Side-chain swaps in a nanobody against a core-binding domain protein

The target, a core-binding (CB) domain-containing protein or one domain of it: MGIRKRKLTESMKLIVACYSRDQWQQLLATADDSKDLESTWEEWRENVDMWIATLKSAGADITEVSIDVDDFIEYCRIHNLPNNAETRSEYVTRIIRESA

The starting nanobody: EVQLVESGGGLVQAGGSLGLSCSASGLLVIADSVGWYRQAPGKQREFVARITRDGSTEYADTVKGRFTISRDNAKNTVYLQMNSLKPEDTAVYYCSSLLRYSFRYWGQGTLVTVSS

This is the structural model for those sequences.
Amino acid sequence: MGIRKRKLTESMKLIVACYSRDQWQQLLATADDSKDLESTWEEWRENVDMWIATLKSAGADITEVSIDVDDFIEYCRIHNLPNNAETRSEYVTRIIRESA
Amino acid sequence: EVQLVESGGGLVQAGGSLGLSCSASGLLVIADSVGWYRQAPGKQREFVARITRDGSTEYADTVKGRFTISRDNAKNTVYLQMNSLKPEDTAVYYCSSLLRYSFRYWGQGTLVTVSS
């Protein structure tokens, strides 16, 4: 019987950006990495749900954050950041920290 | 098992060198990018370097020319070679994996101490 450490690292808590259909279409129209994104909301929703299930099975604690793409675009503009996956990851982390 | 494991931290004299490594297992092997961040006491965690799946690299201005990030795909390992180390490079260095859909995974960190 293995004894797990009580302290879980920050690595076991994950945050995922979530989009409505309209928000996904707006992201596709504006993102610098749009060619790497699913071309339909339905494809994205299905894929991200599979990823969420897989990560939860691996022990992740996942928080979903609904994104307003207009707000995200403004964040990118203000901070002089590209509209890409790295910035989206930073953005959702900021939202969770600020809502605490 | 899903893990990012950092190694290579330690104590080094100013002007010296250290190599850090970050081994990924499980779902973290298929990351969109892997990078290094650092956090000195009382400061916010800051970006150091990253390498994307296509091999592109990016560095913070404070480390350009001194640090080199590289990847060994066969070993699922990302390396950070740190040369010309300065006392201000003292920090806990974290490996971080950016997964699909902007999921970000963090290692536990490895301490680098640069003495003057």

The site combines helical residues, including the target's Trp51, Leu55 and Glu86, with a strand running through Leu14 and Val16. The nanobody meets it with all three binding loops, chiefly CDR3. Residues are numbered sequentially along each chain, without an antibody numbering scheme.

Every structure here, and every gain, loss or tie, is computed rather than measured. Each candidate carries one or two swaps in the nanobody and is compared with the parent, the best design up to that point.

Problem: What happens when arginine 50, in CDR2, is changed to asparagine?

Solution: The candidate underperforms in silico. The parent's Arg50 rests against the target's Glu86 and forms a salt bridge with it. Asparagine is shorter and neutral, so losing that charge pair is a likely cause, although the candidate's placement is too uncertain to show its contacts.

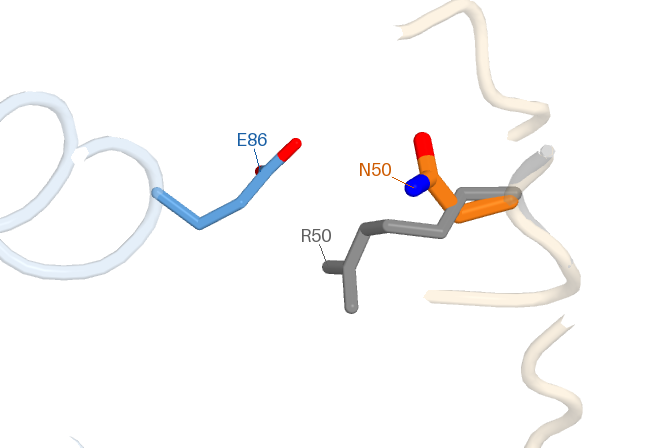
Arginine 50 to asparagine near the target's Glu86, overlaid on the parent's pose, with the old side chain gray, the new one orange and target residues blue. In every panel, a dashed line is a polar contact in that particular model; some don't hold up in repeat predictions, and the text doesn't count them.

Problem: How does leucine 27 to serine, in CDR1, fare?

Solution: It underperforms the parent in silico. Leu27 lies against the target's Trp51, Thr54 and Leu55, a largely hydrophobic patch that a small, polar serine would probably cover poorly. No reliable binding arrangement emerges, and the starting design remains the parent.

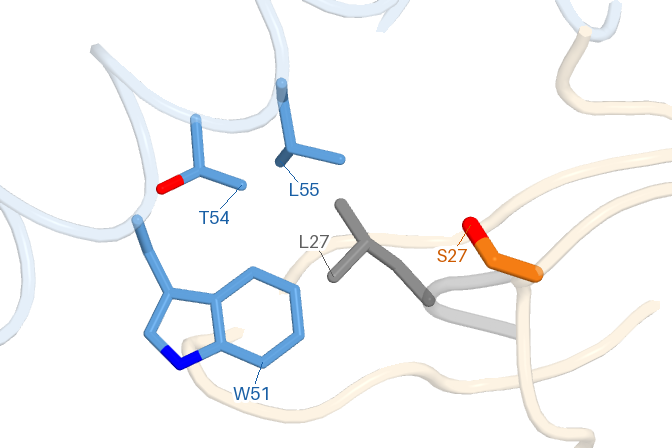
Leucine 27 to serine, overlaid on the parent's pose, with the target's Trp51, Thr54 and Leu55.

Problem: What follows from pairing arginine 100 to asparagine with tyrosine 105 to methionine, both in CDR3?

Solution: This candidate outperforms in silico and becomes the parent. Asn100 stays against the target's Trp51 but lacks the arginine's salt bridge to Glu38. Where Tyr105 touched the target's Ser11 and Leu14, flexible Met105 meets Met12 and Leu14, a plausible hydrophobic match.

The whole pose also shifts. The nanobody's Arg104 gains a backbone-to-backbone hydrogen bond with the target's Ile15, its Tyr37 reaches Glu90 and its Tyr101 reaches Ala85, while its Leu27 leaves its patch. Neither swap can be credited alone.

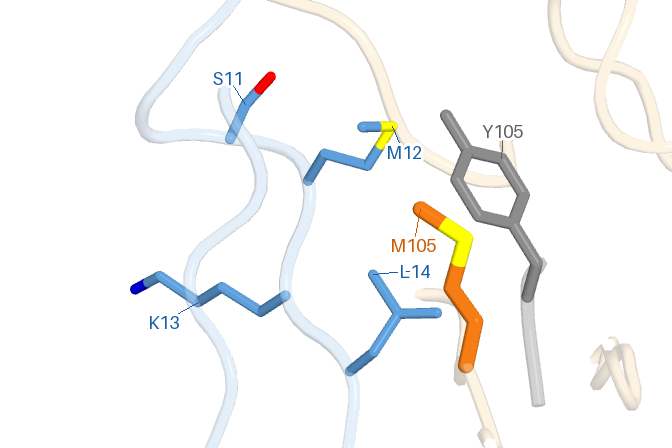
Tyrosine 105 to methionine, with the target's Ser11, Met12, Lys13 and Leu14.

Problem: What is the effect of tyrosine 101 to arginine, in CDR3?

Solution: The swap outperforms the parent in silico and is carried forward. Tyr101 sat against the target's Ala85, whereas Arg101 hydrogen-bonds to the backbone of the target's Asp36. A long, positively charged hydrogen-bond donor seems well suited to this acidic spot.

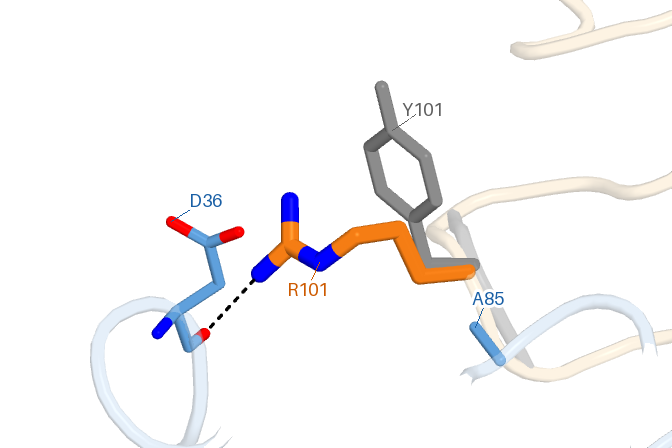
Tyrosine 101 to arginine, with the target's Asp36 and Ala85.

Problem: How does the design respond to leucine 98 to proline, in CDR3?

Solution: It underperforms in silico by a wide margin. Leu98 nestles against the target's Ala85 and Glu86, while the proline version has no dependable pose. Proline offers less reach, restricts the backbone and lacks an amide hydrogen, so it may disturb both this contact and the loop's shape.

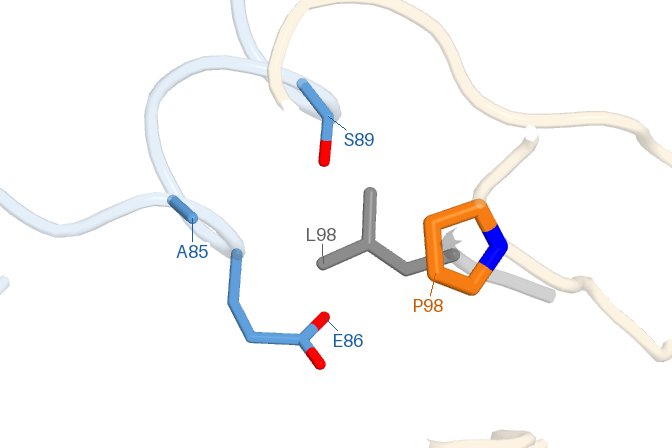
Leucine 98 to proline, overlaid on the parent's pose, with the target's Ala85, Glu86 and Ser89.

Problem: What about leucine 98 to phenylalanine?

Solution: In silico, this candidate underperforms. Phe98 keeps the contacts with the target's Ala85 and Glu86 and adds Ser89. Elsewhere, however, the nanobody's Val2, Arg50 and Phe103 lose their packing against Met12, Glu86 and Leu14, respectively. The rigid ring may be nudging the two surfaces out of fit.

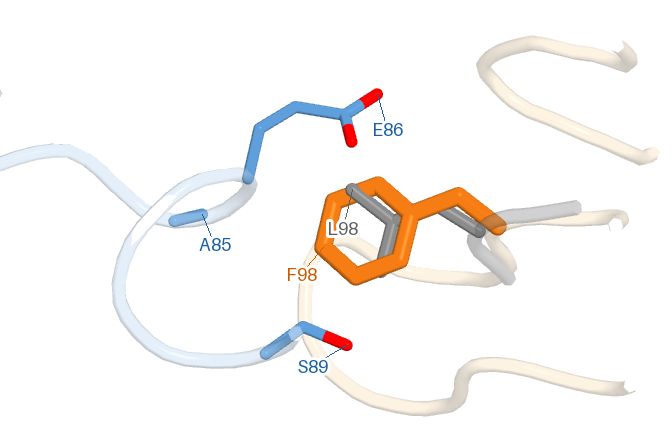
Leucine 98 to phenylalanine, with the target's Ala85, Glu86 and Ser89.

Problem: What comes of arginine 101 to lysine together with arginine 104 to leucine, both in CDR3?

Solution: The pair underperforms heavily in silico. Lys101 touches the target's Asp36 and Ala85 but lacks the hydrogen bond to the Asp36 backbone. Arg104 made a salt bridge with the target's Glu86 and hydrogen bonds to Ser89 and the backbones of Ile15 and Glu86; Leu104 merely rests against Ser89. The nanobody's Trp106 also loses its hydrogen bond to Thr93. These polar losses probably matter, but the blame cannot be divided between the swaps.

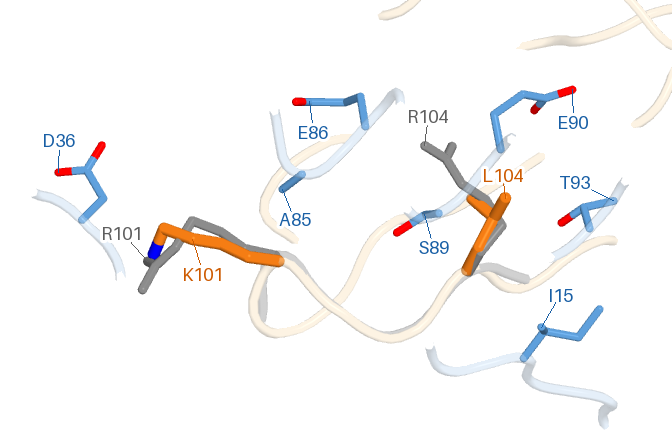
Arginine 104 to leucine and arginine 101 to lysine, with target residues including Ile15, Asp36, Glu86 and Ser89.

Problem: How does arginine 104 to tyrosine compare with the parent?

Solution: It sharply underperforms in silico. Tyr104 keeps the backbone bond to the target's Ile15 and lies against Ser89 and Thr93, but makes no polar link to Glu86 or Ser89. The nanobody's Trp106 trades its hydrogen bond to Thr93 for contact with Ile15, and its Leu99 leaves Trp51. Aromatic packing apparently cannot replace arginine's charge and hydrogen bonds.

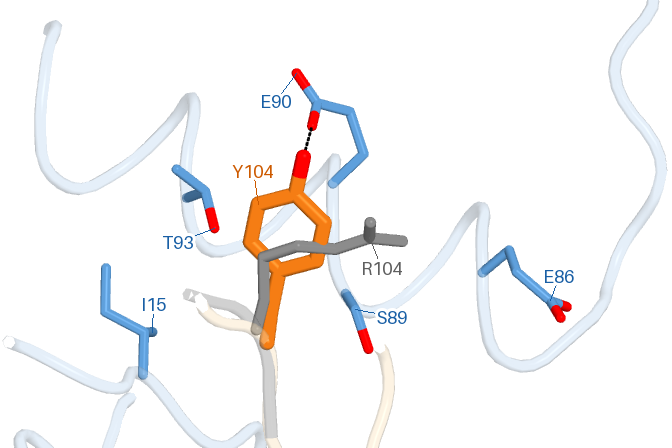
Arginine 104 to tyrosine, with the target's Ile15, Glu86, Ser89, Glu90 and Thr93.

Problem: What does serine 102 to leucine do in CDR3?

Solution: The candidate roughly ties with the parent in silico and is not kept. Ser102 only grazes the target's Ile15, Val16, Ala17 and Ser89. Leu102 settles against the target's Val48, but the nanobody's Phe103 loses that same partner and its Leu99 loses Trp51. The hydrophobic gain and losses may cancel.

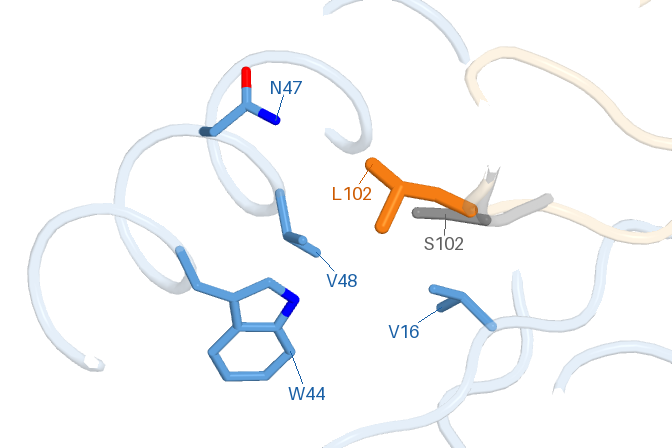
Serine 102 to leucine, with the target's Val16, Trp44, Asn47 and Val48.

Problem: What results from combining leucine 98 to asparagine with serine 102 to alanine?

Solution: The combination underperforms severely in silico, and its position on the target is unresolved. Asparagine puts a polar amide where Leu98 covered the target's Ala85 and Glu86, while alanine trims a serine that was only lightly engaged. That makes position 98 the likelier cause, though neither swap is tested alone.

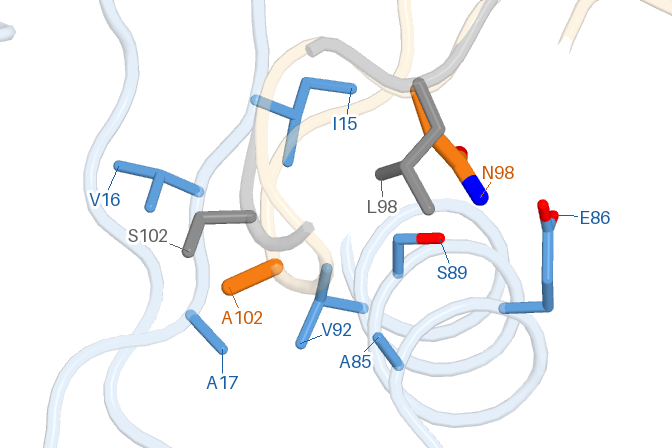
Serine 102 to alanine and leucine 98 to asparagine, overlaid on the parent's pose, with target residues including Val16, Ala85, Glu86 and Ser89.

Problem: Where does valine 34 to isoleucine, in CDR1, leave the design?

Solution: It outperforms in silico and takes over as the parent. Neither side chain makes lasting contact with the target. The nanobody's Leu27 regains the target's Leu55, while its Val2 loses Met12. The contacts do not clearly explain the gain, though the extra carbon might adjust packing within the nanobody.

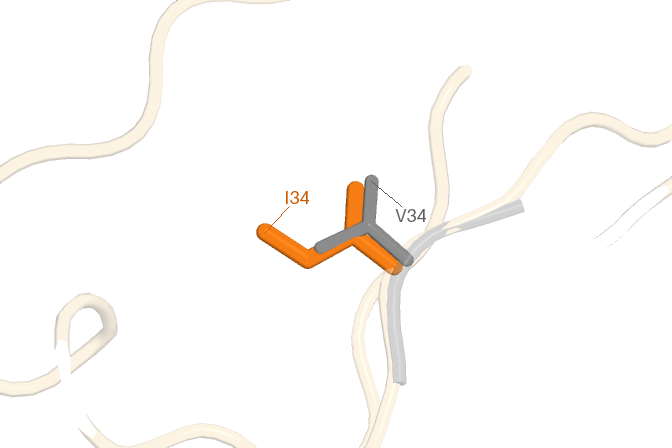
Valine 34 to isoleucine, with no target residue close enough to be drawn.

Problem: How does leucine 98 to isoleucine perform?

Solution: This swap underperforms in silico. Ile98 touches the target's Ala85 and Glu86, as leucine does, plus Ser89, and the nanobody's Arg45 gains a hydrogen bond to the target's Arg94 involving the backbone. Nothing in these contacts accounts for the decline; branching next to the backbone may suit the loop less well.

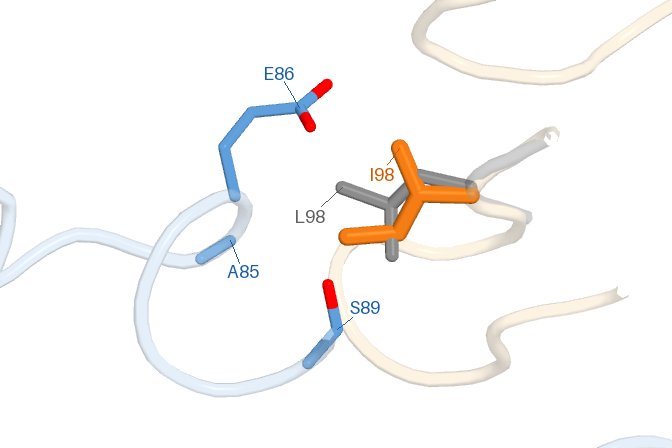
Leucine 98 to isoleucine, with the target's Ala85, Glu86 and Ser89.

Problem: What happens with leucine 98 to lysine?

Solution: The candidate greatly underperforms in silico, and no trustworthy pose is found. Although the target's Glu86 is acidic, it already pairs with the nanobody's Arg50 and Arg104. Another positive charge may be costly where leucine provided a nonpolar cover for Ala85 and Glu86.

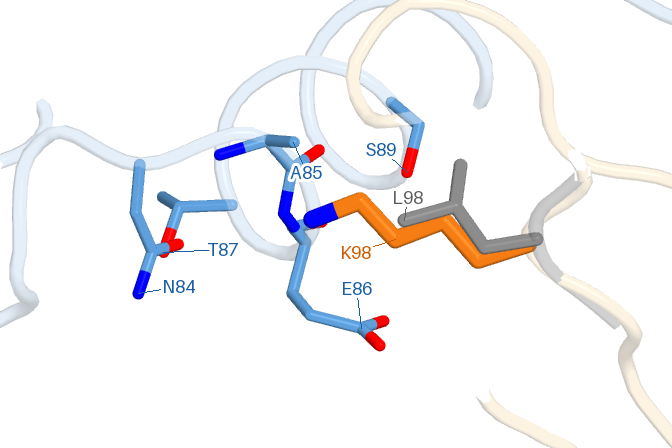
Leucine 98 to lysine, overlaid on the parent's pose, with target residues including Ala85, Glu86 and Ser89.

Problem: What is the outcome of leucine 98 to methionine?

Solution: It performs about on par with the parent in silico, so leucine stays. Met98 holds the target's Ala85 and Glu86, adds Ser89, and brings the same link from the nanobody's Arg45 to the target's Arg94 seen with isoleucine. Since those two swaps fare differently, shape may be what counts: methionine, like leucine, is nonpolar, has no ring and does not branch beside the backbone.

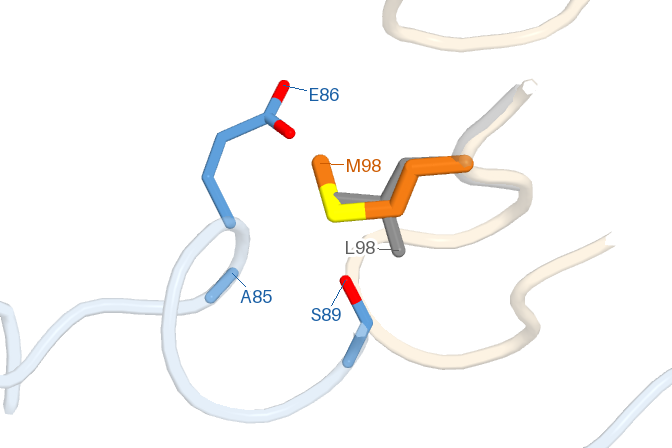
Leucine 98 to methionine, with the target's Ala85, Glu86 and Ser89.

Problem: How do arginine 50 to leucine and arginine 101 to valine fare together?

Solution: They underperform drastically in silico, leaving no credible pose. In the current parent, Arg50 forms a salt bridge with the target's Glu86, and Arg101 forms one with Asp36 while touching Ala85. Neither hydrophobic replacement can pair with an acid, which probably explains the drop, though their separate shares are unknown.

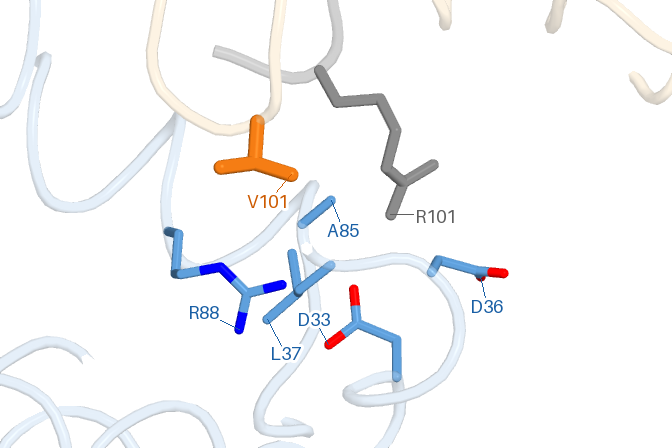
Arginine 101 to valine, with target residues including Asp36, Ala85 and Arg88.

Problem: What is the effect of arginine 104 to glutamine?

Solution: In silico it underperforms by a large margin. Gln104 still touches the target's Ser89 but loses the hydrogen bond to it, the Glu86 salt bridge and the Ile15 backbone bond. The nanobody's Ser33 and Trp106 also lose hydrogen bonds to Glu86 and Thr93, respectively. Polarity without arginine's reach and charge appears insufficient.

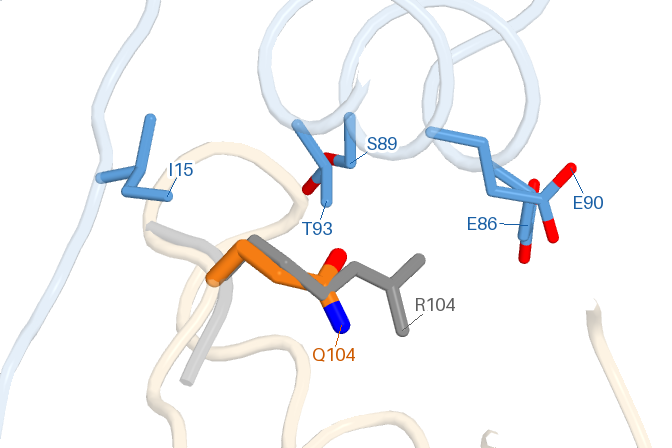
Arginine 104 to glutamine, with the target's Ile15, Glu86, Ser89, Glu90 and Thr93.

The best design overall carries valine 34 to isoleucine, arginine 100 to asparagine, tyrosine 101 to arginine and tyrosine 105 to methionine. It far outperforms the start in silico, and its interface is predicted with confidence.

Its sequence: EVQLVESGGGLVQAGGSLGLSCSASGLLVIADSIGWYRQAPGKQREFVARITRDGSTEYADTVKGRFTISRDNAKNTVYLQMNSLKPEDTAVYYCSSLLNRSFRMWGQGTLVTVSS

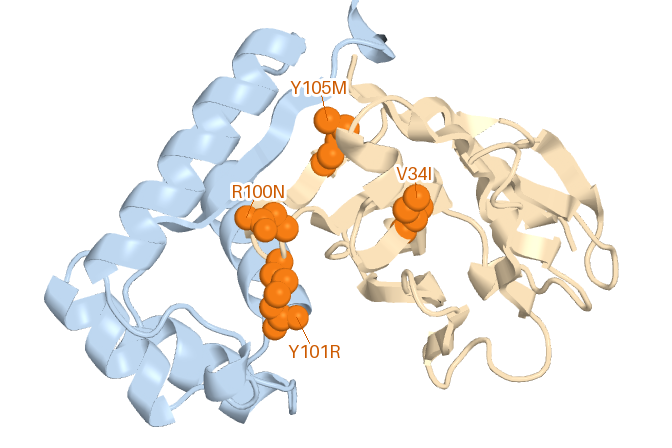
The final complex, with the target pale blue, the nanobody pale orange and side chains that differ from the start as orange spheres.

The predictions favor a binder that meets the target's acids with arginines: Arg50 and Arg104 at Glu86, and Arg101 at Asp36. Beside Glu86, they favor leucine or methionine at position 98, with Ile34 apparently helping indirectly.

On the hydrophobic side, the modelled nanobody sets Phe103, which is never varied, among the target's Leu14, Val16, Val48, Trp51, Ile52, Leu55 and Ile62, with its own Leu27 and Leu99 nearby. Asn100 against the target's Trp51 and Met105 against Met12 and Leu14 are supported only as a pair, and position 102 accepts serine or leucine.

The predictions argue against neutral replacements for the three arginines, especially Arg104, against serine at position 27 in the starting pose, and against proline, lysine, phenylalanine, isoleucine and probably asparagine at position 98.